# Designing a minibinder against ribonuclease M5

The target is the 5S rRNA maturation endonuclease (ribonuclease M5) from Aquificota, a protein with a TOPRIM domain.

Target sequence: MELSSLKEWLQKLKESSQKEGVYTLVEGKRDLNKLKELGVKNIYPIKGKRFYDILEDLENAHLVIILTDLDKQGEKMYKKLSFILEREGVPVEGRFREKLKEIGIKHIEDIPVRSEDVSKENNTLS

Starting binder sequence: QERAEYYREIYRQARRAAYERFGLDPFEVLFGYEEPTEEEAREILRRIAEEFGPDYAEELYDFWRELQ

All structures and changes in binding described here are computed predictions, not measurements.

## Helices 4 and 2

What happens when the binder's phenylalanine 63 is changed to glutamine?

The modelled interface deteriorates relative to the starting design. In helix 4, Phe63 lies against the target's Lys79, Lys80 and Phe83, whereas the glutamine candidate cannot be placed with confidence. A polar amide is probably a poor match for an aromatic ring and the hydrocarbon stems of lysines.

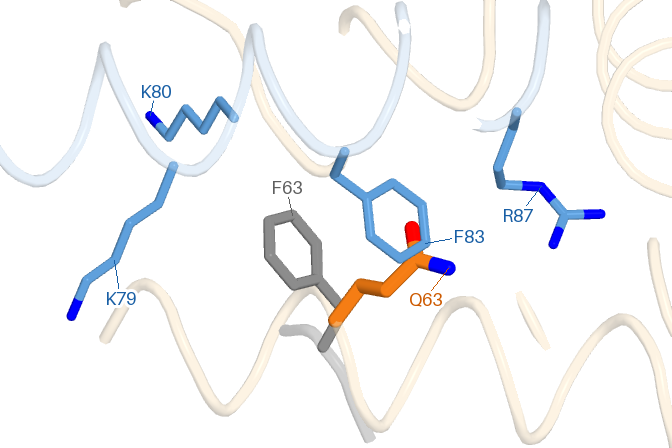
Phenylalanine 63 to glutamine, overlaid on the earlier pose near target Lys79, Lys80, Phe83 and Arg87, with the old side chain gray, the new one orange and target residues blue. Dashes in these pictures mark polar contacts in a single prediction; the text counts only contacts that most of the models share.

What about glutamate 28 to aspartate, in helix 2?

The modelled interface improves, and this candidate becomes the current lead. Glu28 rests on the target's Arg50 and hydrogen-bonds to the backbone of Phe51. Asp28 keeps both contacts, nestles against Phe51 and also bonds to the backbone of Tyr52, suggesting that the shorter acid fits this loop and helix start more closely. Elsewhere, binder Asp25 meets target Tyr52, while binder Arg15 leaves target Leu55.

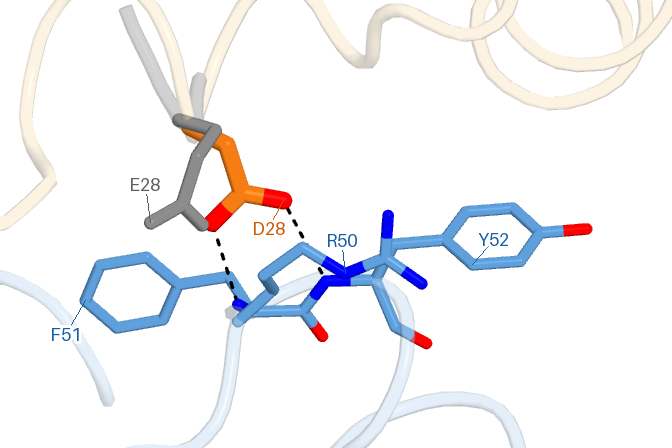
Glutamate 28 to aspartate, with target Arg50, Phe51 and Tyr52.

## Helices 1 and 2 and the loop between them

How does the binder respond to arginine 16 to tryptophan, tyrosine 19 to phenylalanine and aspartate 25 to valine?

The modelled interface deteriorates sharply, leaving no reliable arrangement. In the current lead, Arg16 only grazes target Glu56, Tyr19 hydrogen-bonds to target Arg50 and lies against it and Tyr52, and Asp25 also touches Tyr52. All the swaps remove polar groups, but their effects cannot be separated.

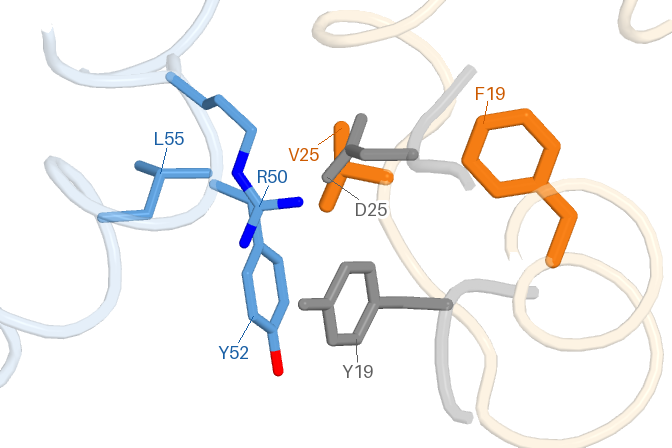
Tyrosine 19 to phenylalanine and aspartate 25 to valine, with target Arg50, Tyr52 and Leu55.

What follows from arginine 12 to isoleucine, arginine 15 to alanine and aspartate 25 to glutamate?

Here the modelled interface deteriorates greatly, and the binder's position becomes uncertain. Both helix 1 arginines form salt bridges with target Glu88; Arg12 also bonds to its backbone, and Arg15 touches target Ile84. Losing these positive charges is a plausible cause, though lengthening Asp25 beside target Tyr52 may contribute.

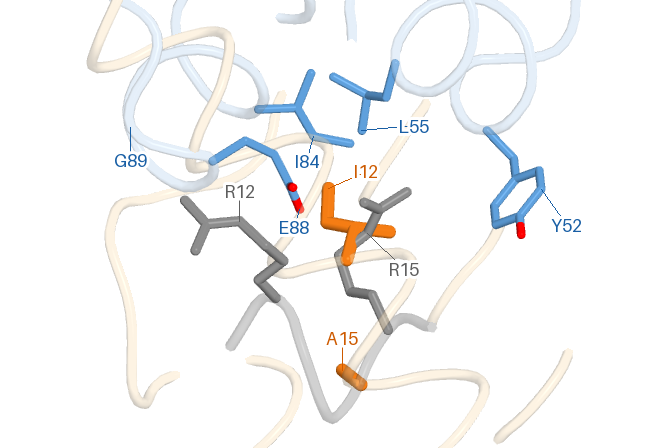
Arginine 12 to isoleucine and arginine 15 to alanine, overlaid on the earlier pose near target Tyr52, Leu55, Ile84, Glu88 and Gly89.

What does aspartate 28 to arginine do?

The modelled interface deteriorates severely, with no dependable binding mode. Aspartate accepts hydrogen bonds from the backbone of target Phe51 and Tyr52. Arginine's side chain cannot, and it would probably bring unwelcome bulk and positive charge next to target Arg50.

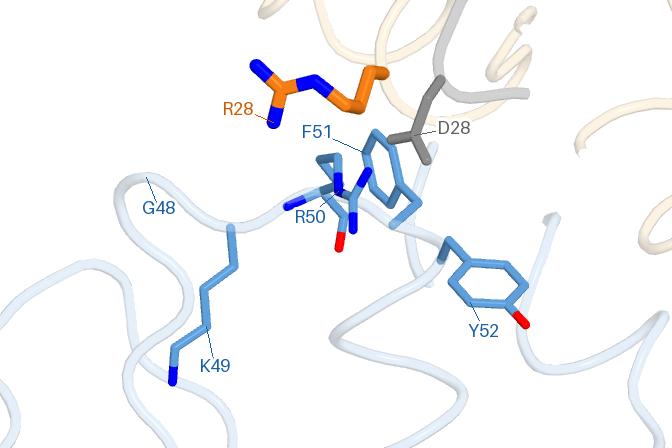
Aspartate 28 to arginine, overlaid on the earlier pose near target Gly48, Lys49, Arg50, Phe51 and Tyr52.

## The surface around target Phe83

How does a candidate with phenylalanine 27 to valine, phenylalanine 31 to tryptophan and leucine 60 to arginine fare?

Its modelled interface deteriorates markedly, and no trustworthy complex emerges. Phe27 contacts the target's Phe51, Lys80, Phe83 and Ile84, Phe31 lies along Lys80, and Leu60 touches Phe83. Shrinking one side chain, enlarging another and charging a third probably disrupts this hydrophobic patch, though no swap can be singled out.

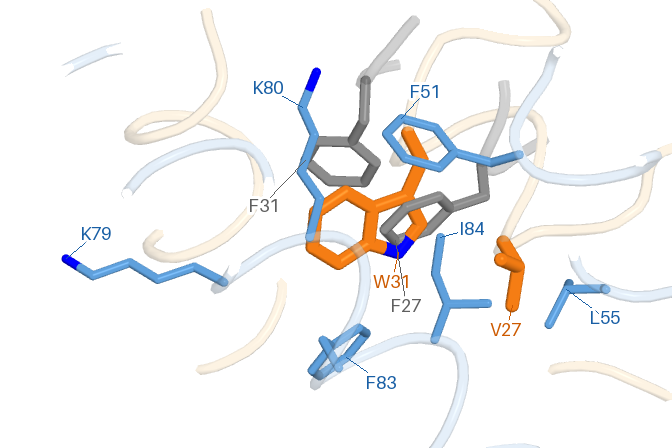
Phenylalanine 31 to tryptophan and phenylalanine 27 to valine, with target Phe51, Leu55, Lys79, Lys80, Phe83 and Ile84.

And glutamate 59 to phenylalanine, in the binder's helix 4?

The modelled interface deteriorates. Glu59 touches target Phe83 and forms a salt bridge with Arg87; the new ring touches both but offers no charge pairing, which may explain the decline. Binder Tyr11 gains contact with target Ile84, but binder Leu60 leaves Phe83, Arg12 stops packing against Glu88, and Tyr19 loses its hydrogen bond to Arg50.

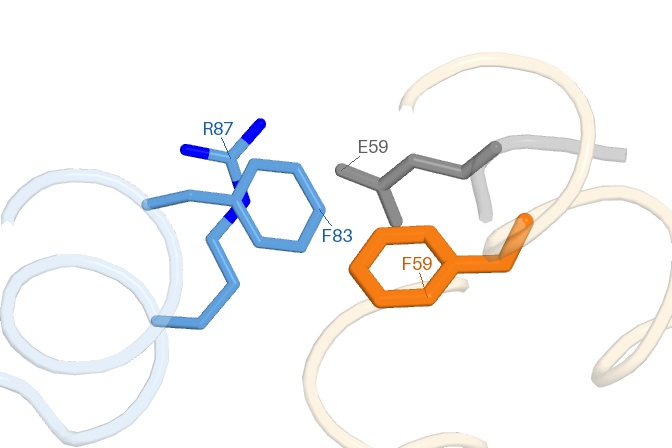
Glutamate 59 to phenylalanine, with target Phe83 and Arg87.

What comes of combining tyrosine 19 to methionine, phenylalanine 27 to tyrosine and tyrosine 56 to phenylalanine?

The modelled interface improves, so all three swaps enter the current lead. Tyr27 retains the target's Phe51 and Ile84, trades Lys80 and Phe83 for Leu55 and Glu88, and hydrogen-bonds to Glu88. Phe56 settles against target Arg87, where tyrosine had no lasting contact. Met19 keeps target Tyr52 but gives up Arg50, and binder Arg12 no longer packs against Glu88. Tyr27's hydroxyl is an appealing explanation, but the credit belongs to the combination.

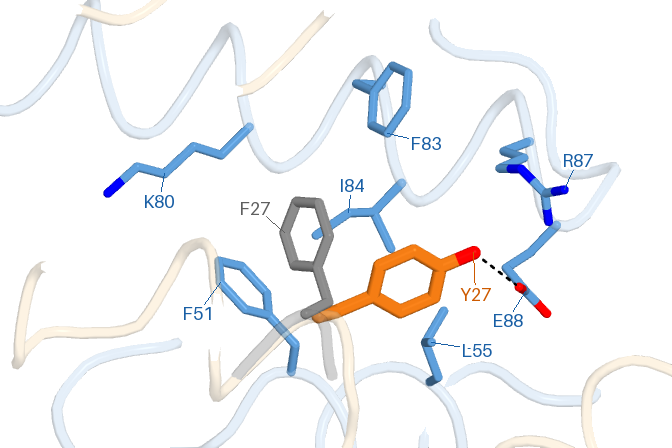
Phenylalanine 27 to tyrosine, with target Phe51, Leu55, Lys80, Phe83, Ile84, Arg87 and Glu88.

What is the effect of phenylalanine 63 to tryptophan?

With this swap the modelled interface deteriorates. Trp63 still reaches target Phe83 but loses Lys79 and Lys80. Taken with the glutamine result, this suggests that the site needs a nonpolar side chain of a particular size and shape.

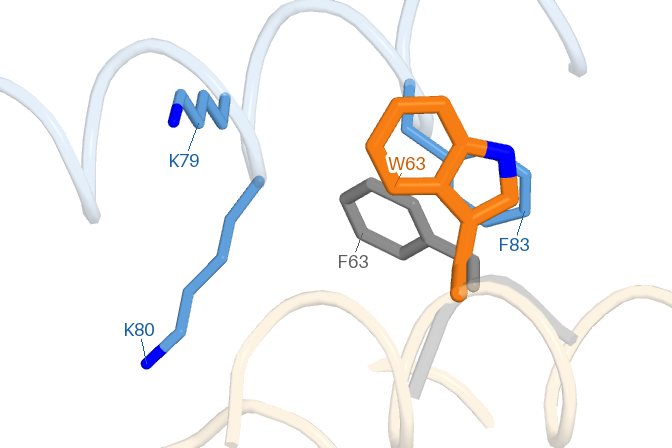
Phenylalanine 63 to tryptophan, with target Lys79, Lys80 and Phe83.

What about arginine 15 to isoleucine, phenylalanine 63 to valine and leucine 67 to glutamate?

The modelled interface deteriorates steeply, and the docking becomes unreliable. Arg15 makes only glancing contacts in the current lead, but Phe63 and Leu67 together cover the target's Lys76, Lys79, Lys80 and Phe83. Glutamate might seem suited to lysines, yet leucine probably serves by covering their nonpolar stems. The individual costs remain unknown.

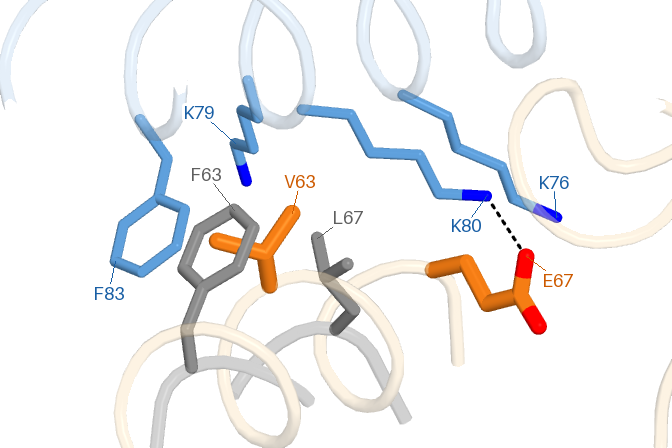
Leucine 67 to glutamate and phenylalanine 63 to valine, with target Lys76, Lys79, Lys80 and Phe83.

Where do tyrosine 33 to alanine, leucine 60 to glutamine and leucine 67 to isoleucine take the design?

The modelled interface deteriorates heavily, again without a credible placement. Loop residue Tyr33 has no persistent target contact here, while Leu60 meets target Phe83 and Leu67 meets Lys76, Lys79 and Lys80. Added polarity at 60, altered branching at 67 or a changed loop could each contribute.

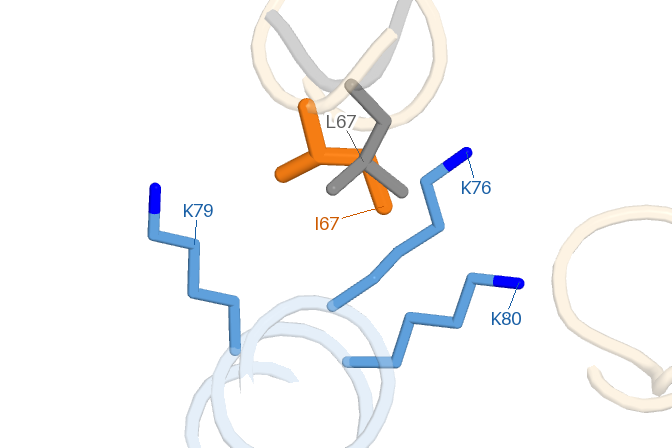
Leucine 67 to isoleucine, with target Lys76, Lys79 and Lys80.

## The rim and helix 2

What does alanine 18 to leucine do in helix 1?

The modelled interface improves, and Leu18 joins the current lead. Neither side chain makes steady contact with the target, but binder Arg16 now meets target Tyr52 and binder Met19 reaches Arg50. The effect is presumably indirect, perhaps through packing within the binder that adjusts helix 1.

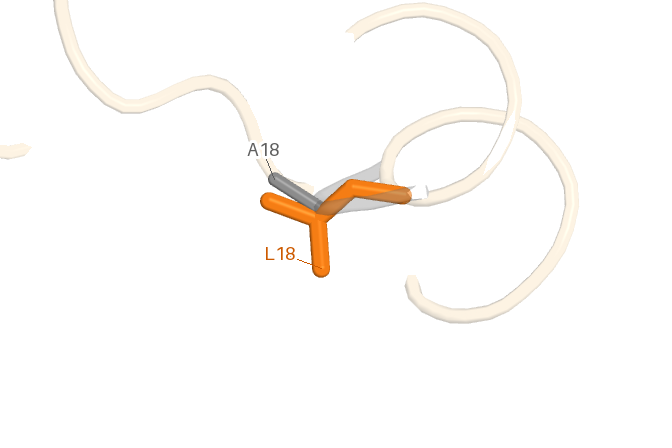
Alanine 18 to leucine, with no target residue close enough to be drawn.

How does glutamate 35 to aspartate play out in the loop after helix 2?

The modelled interface deteriorates substantially. Glu35 forms salt bridges with target Lys76 and Lys80, whereas Asp35 holds only Lys76, apparently being too short to span both. Binder Phe31 gains target Phe83, while binder Arg16 loses Tyr52. The shortening that helps at position 28 is costly here.

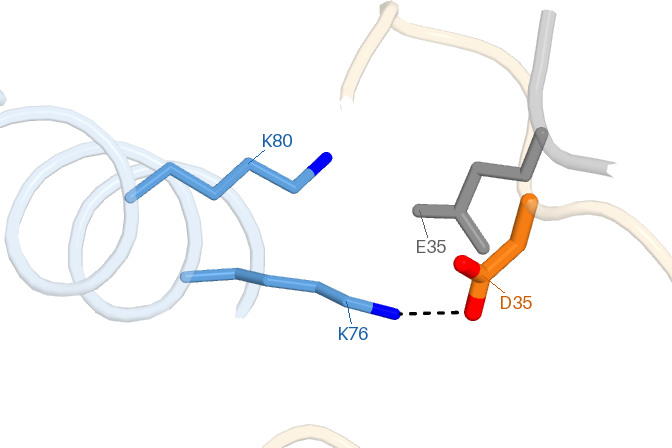
Glutamate 35 to aspartate, with target Lys76 and Lys80.

What happens with tyrosine 27 to glutamate?

The modelled interface deteriorates drastically, and the binder finds no well-defined seat. Tyr27 lies among the target's Phe51, Leu55 and Ile84 and hydrogen-bonds to Glu88. Glutamate would likely place a negative charge in hydrophobic surroundings beside another acid.

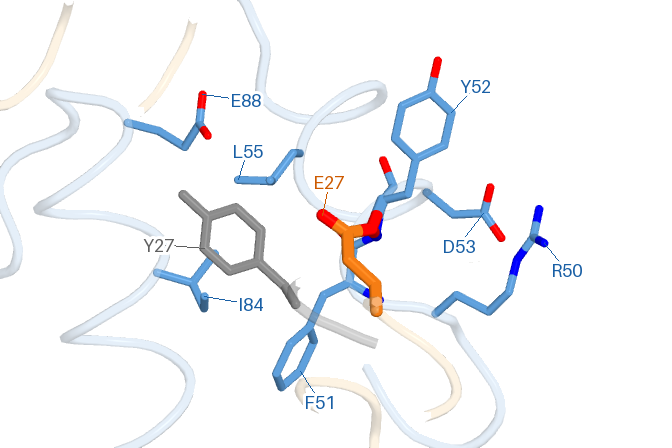
Tyrosine 27 to glutamate, with target Arg50, Phe51, Tyr52, Asp53, Leu55, Ile84 and Glu88.

What results from methionine 19 to phenylalanine, aspartate 25 to serine and glutamate 59 to aspartate in the binder?

The modelled interface deteriorates by a wide margin. Phe19 and Ser25 still touch target Tyr52, and Asp59 keeps the salt bridge to Arg87. However, position 19 loses target Arg50, binder Arg8 leaves Glu88, and binder Arg16 loses Tyr52 and its salt bridge to Glu56, while binder Phe31 gains Phe83. Helix 1 seems to loosen, but the responsible swap is unclear.

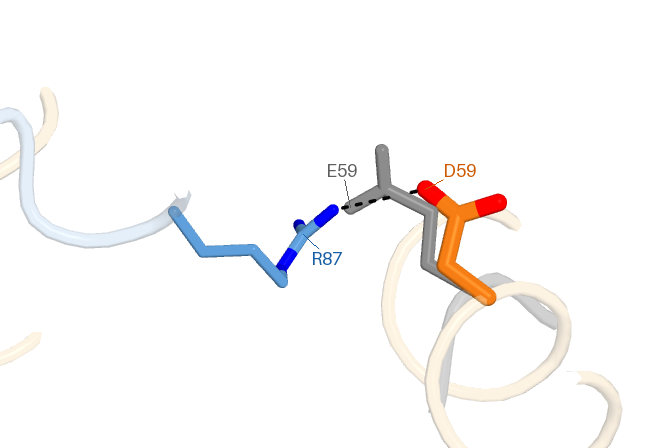
Glutamate 59 to aspartate, with target Arg87.

And tyrosine 33 to glutamate?

The modelled interface deteriorates. Tyr33 merely brushes target Gly48, and Glu33 makes no stable contact. So small a difference in contacts does not explain the result.

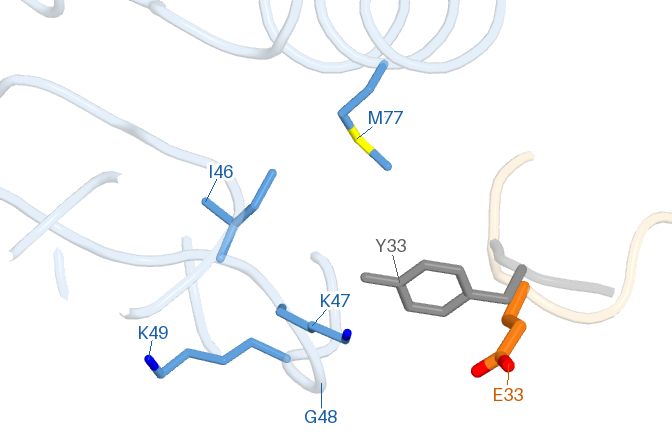
Tyrosine 33 to glutamate, with target Ile46, Lys47, Gly48, Lys49 and Met77.

## The whole interface

The best design is the candidate that introduces Leu18, which also carries Met19, Tyr27, Asp28 and Phe56. Its modelled interface is greatly improved over the start and is predicted with confidence.

Final binder sequence: QERAEYYREIYRQARRALMERFGLDPYDVLFGYEEPTEEEAREILRRIAEEFGPDFAEELYDFWRELQ

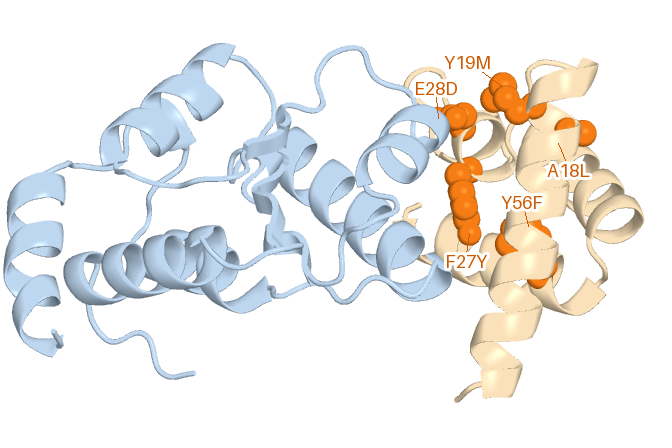
The final complex, with the target pale blue, the binder pale orange and side chains that differ from the start as orange spheres.

At the centre, the predictions favor an aromatic residue at binder position 27, with tyrosine reaching target Glu88, and a short acid at 28 for the backbone of target Phe51 and Tyr52. Phenylalanine at 63 suits the target's Lys79, Lys80 and Phe83. Binder Phe31, Leu60 and Leu67 extend this nonpolar surface, although they are tested only in combinations.

Around the rim, the predictions favor glutamate at 35 for target Lys76 and Lys80, and an acid at 59 for target Arg87, which binder Phe56 also touches. The best design keeps helix 1 arginines facing target Glu56, Glu59 and Glu88, along with Met19 beside target Arg50 and Tyr52. Leu18 and Tyr33 appear useful despite little direct contact.

The predictions argue against an acid at 27 or 33, arginine at 28, a shorter acid at 35, phenylalanine at 59, and either glutamine or tryptophan at 63.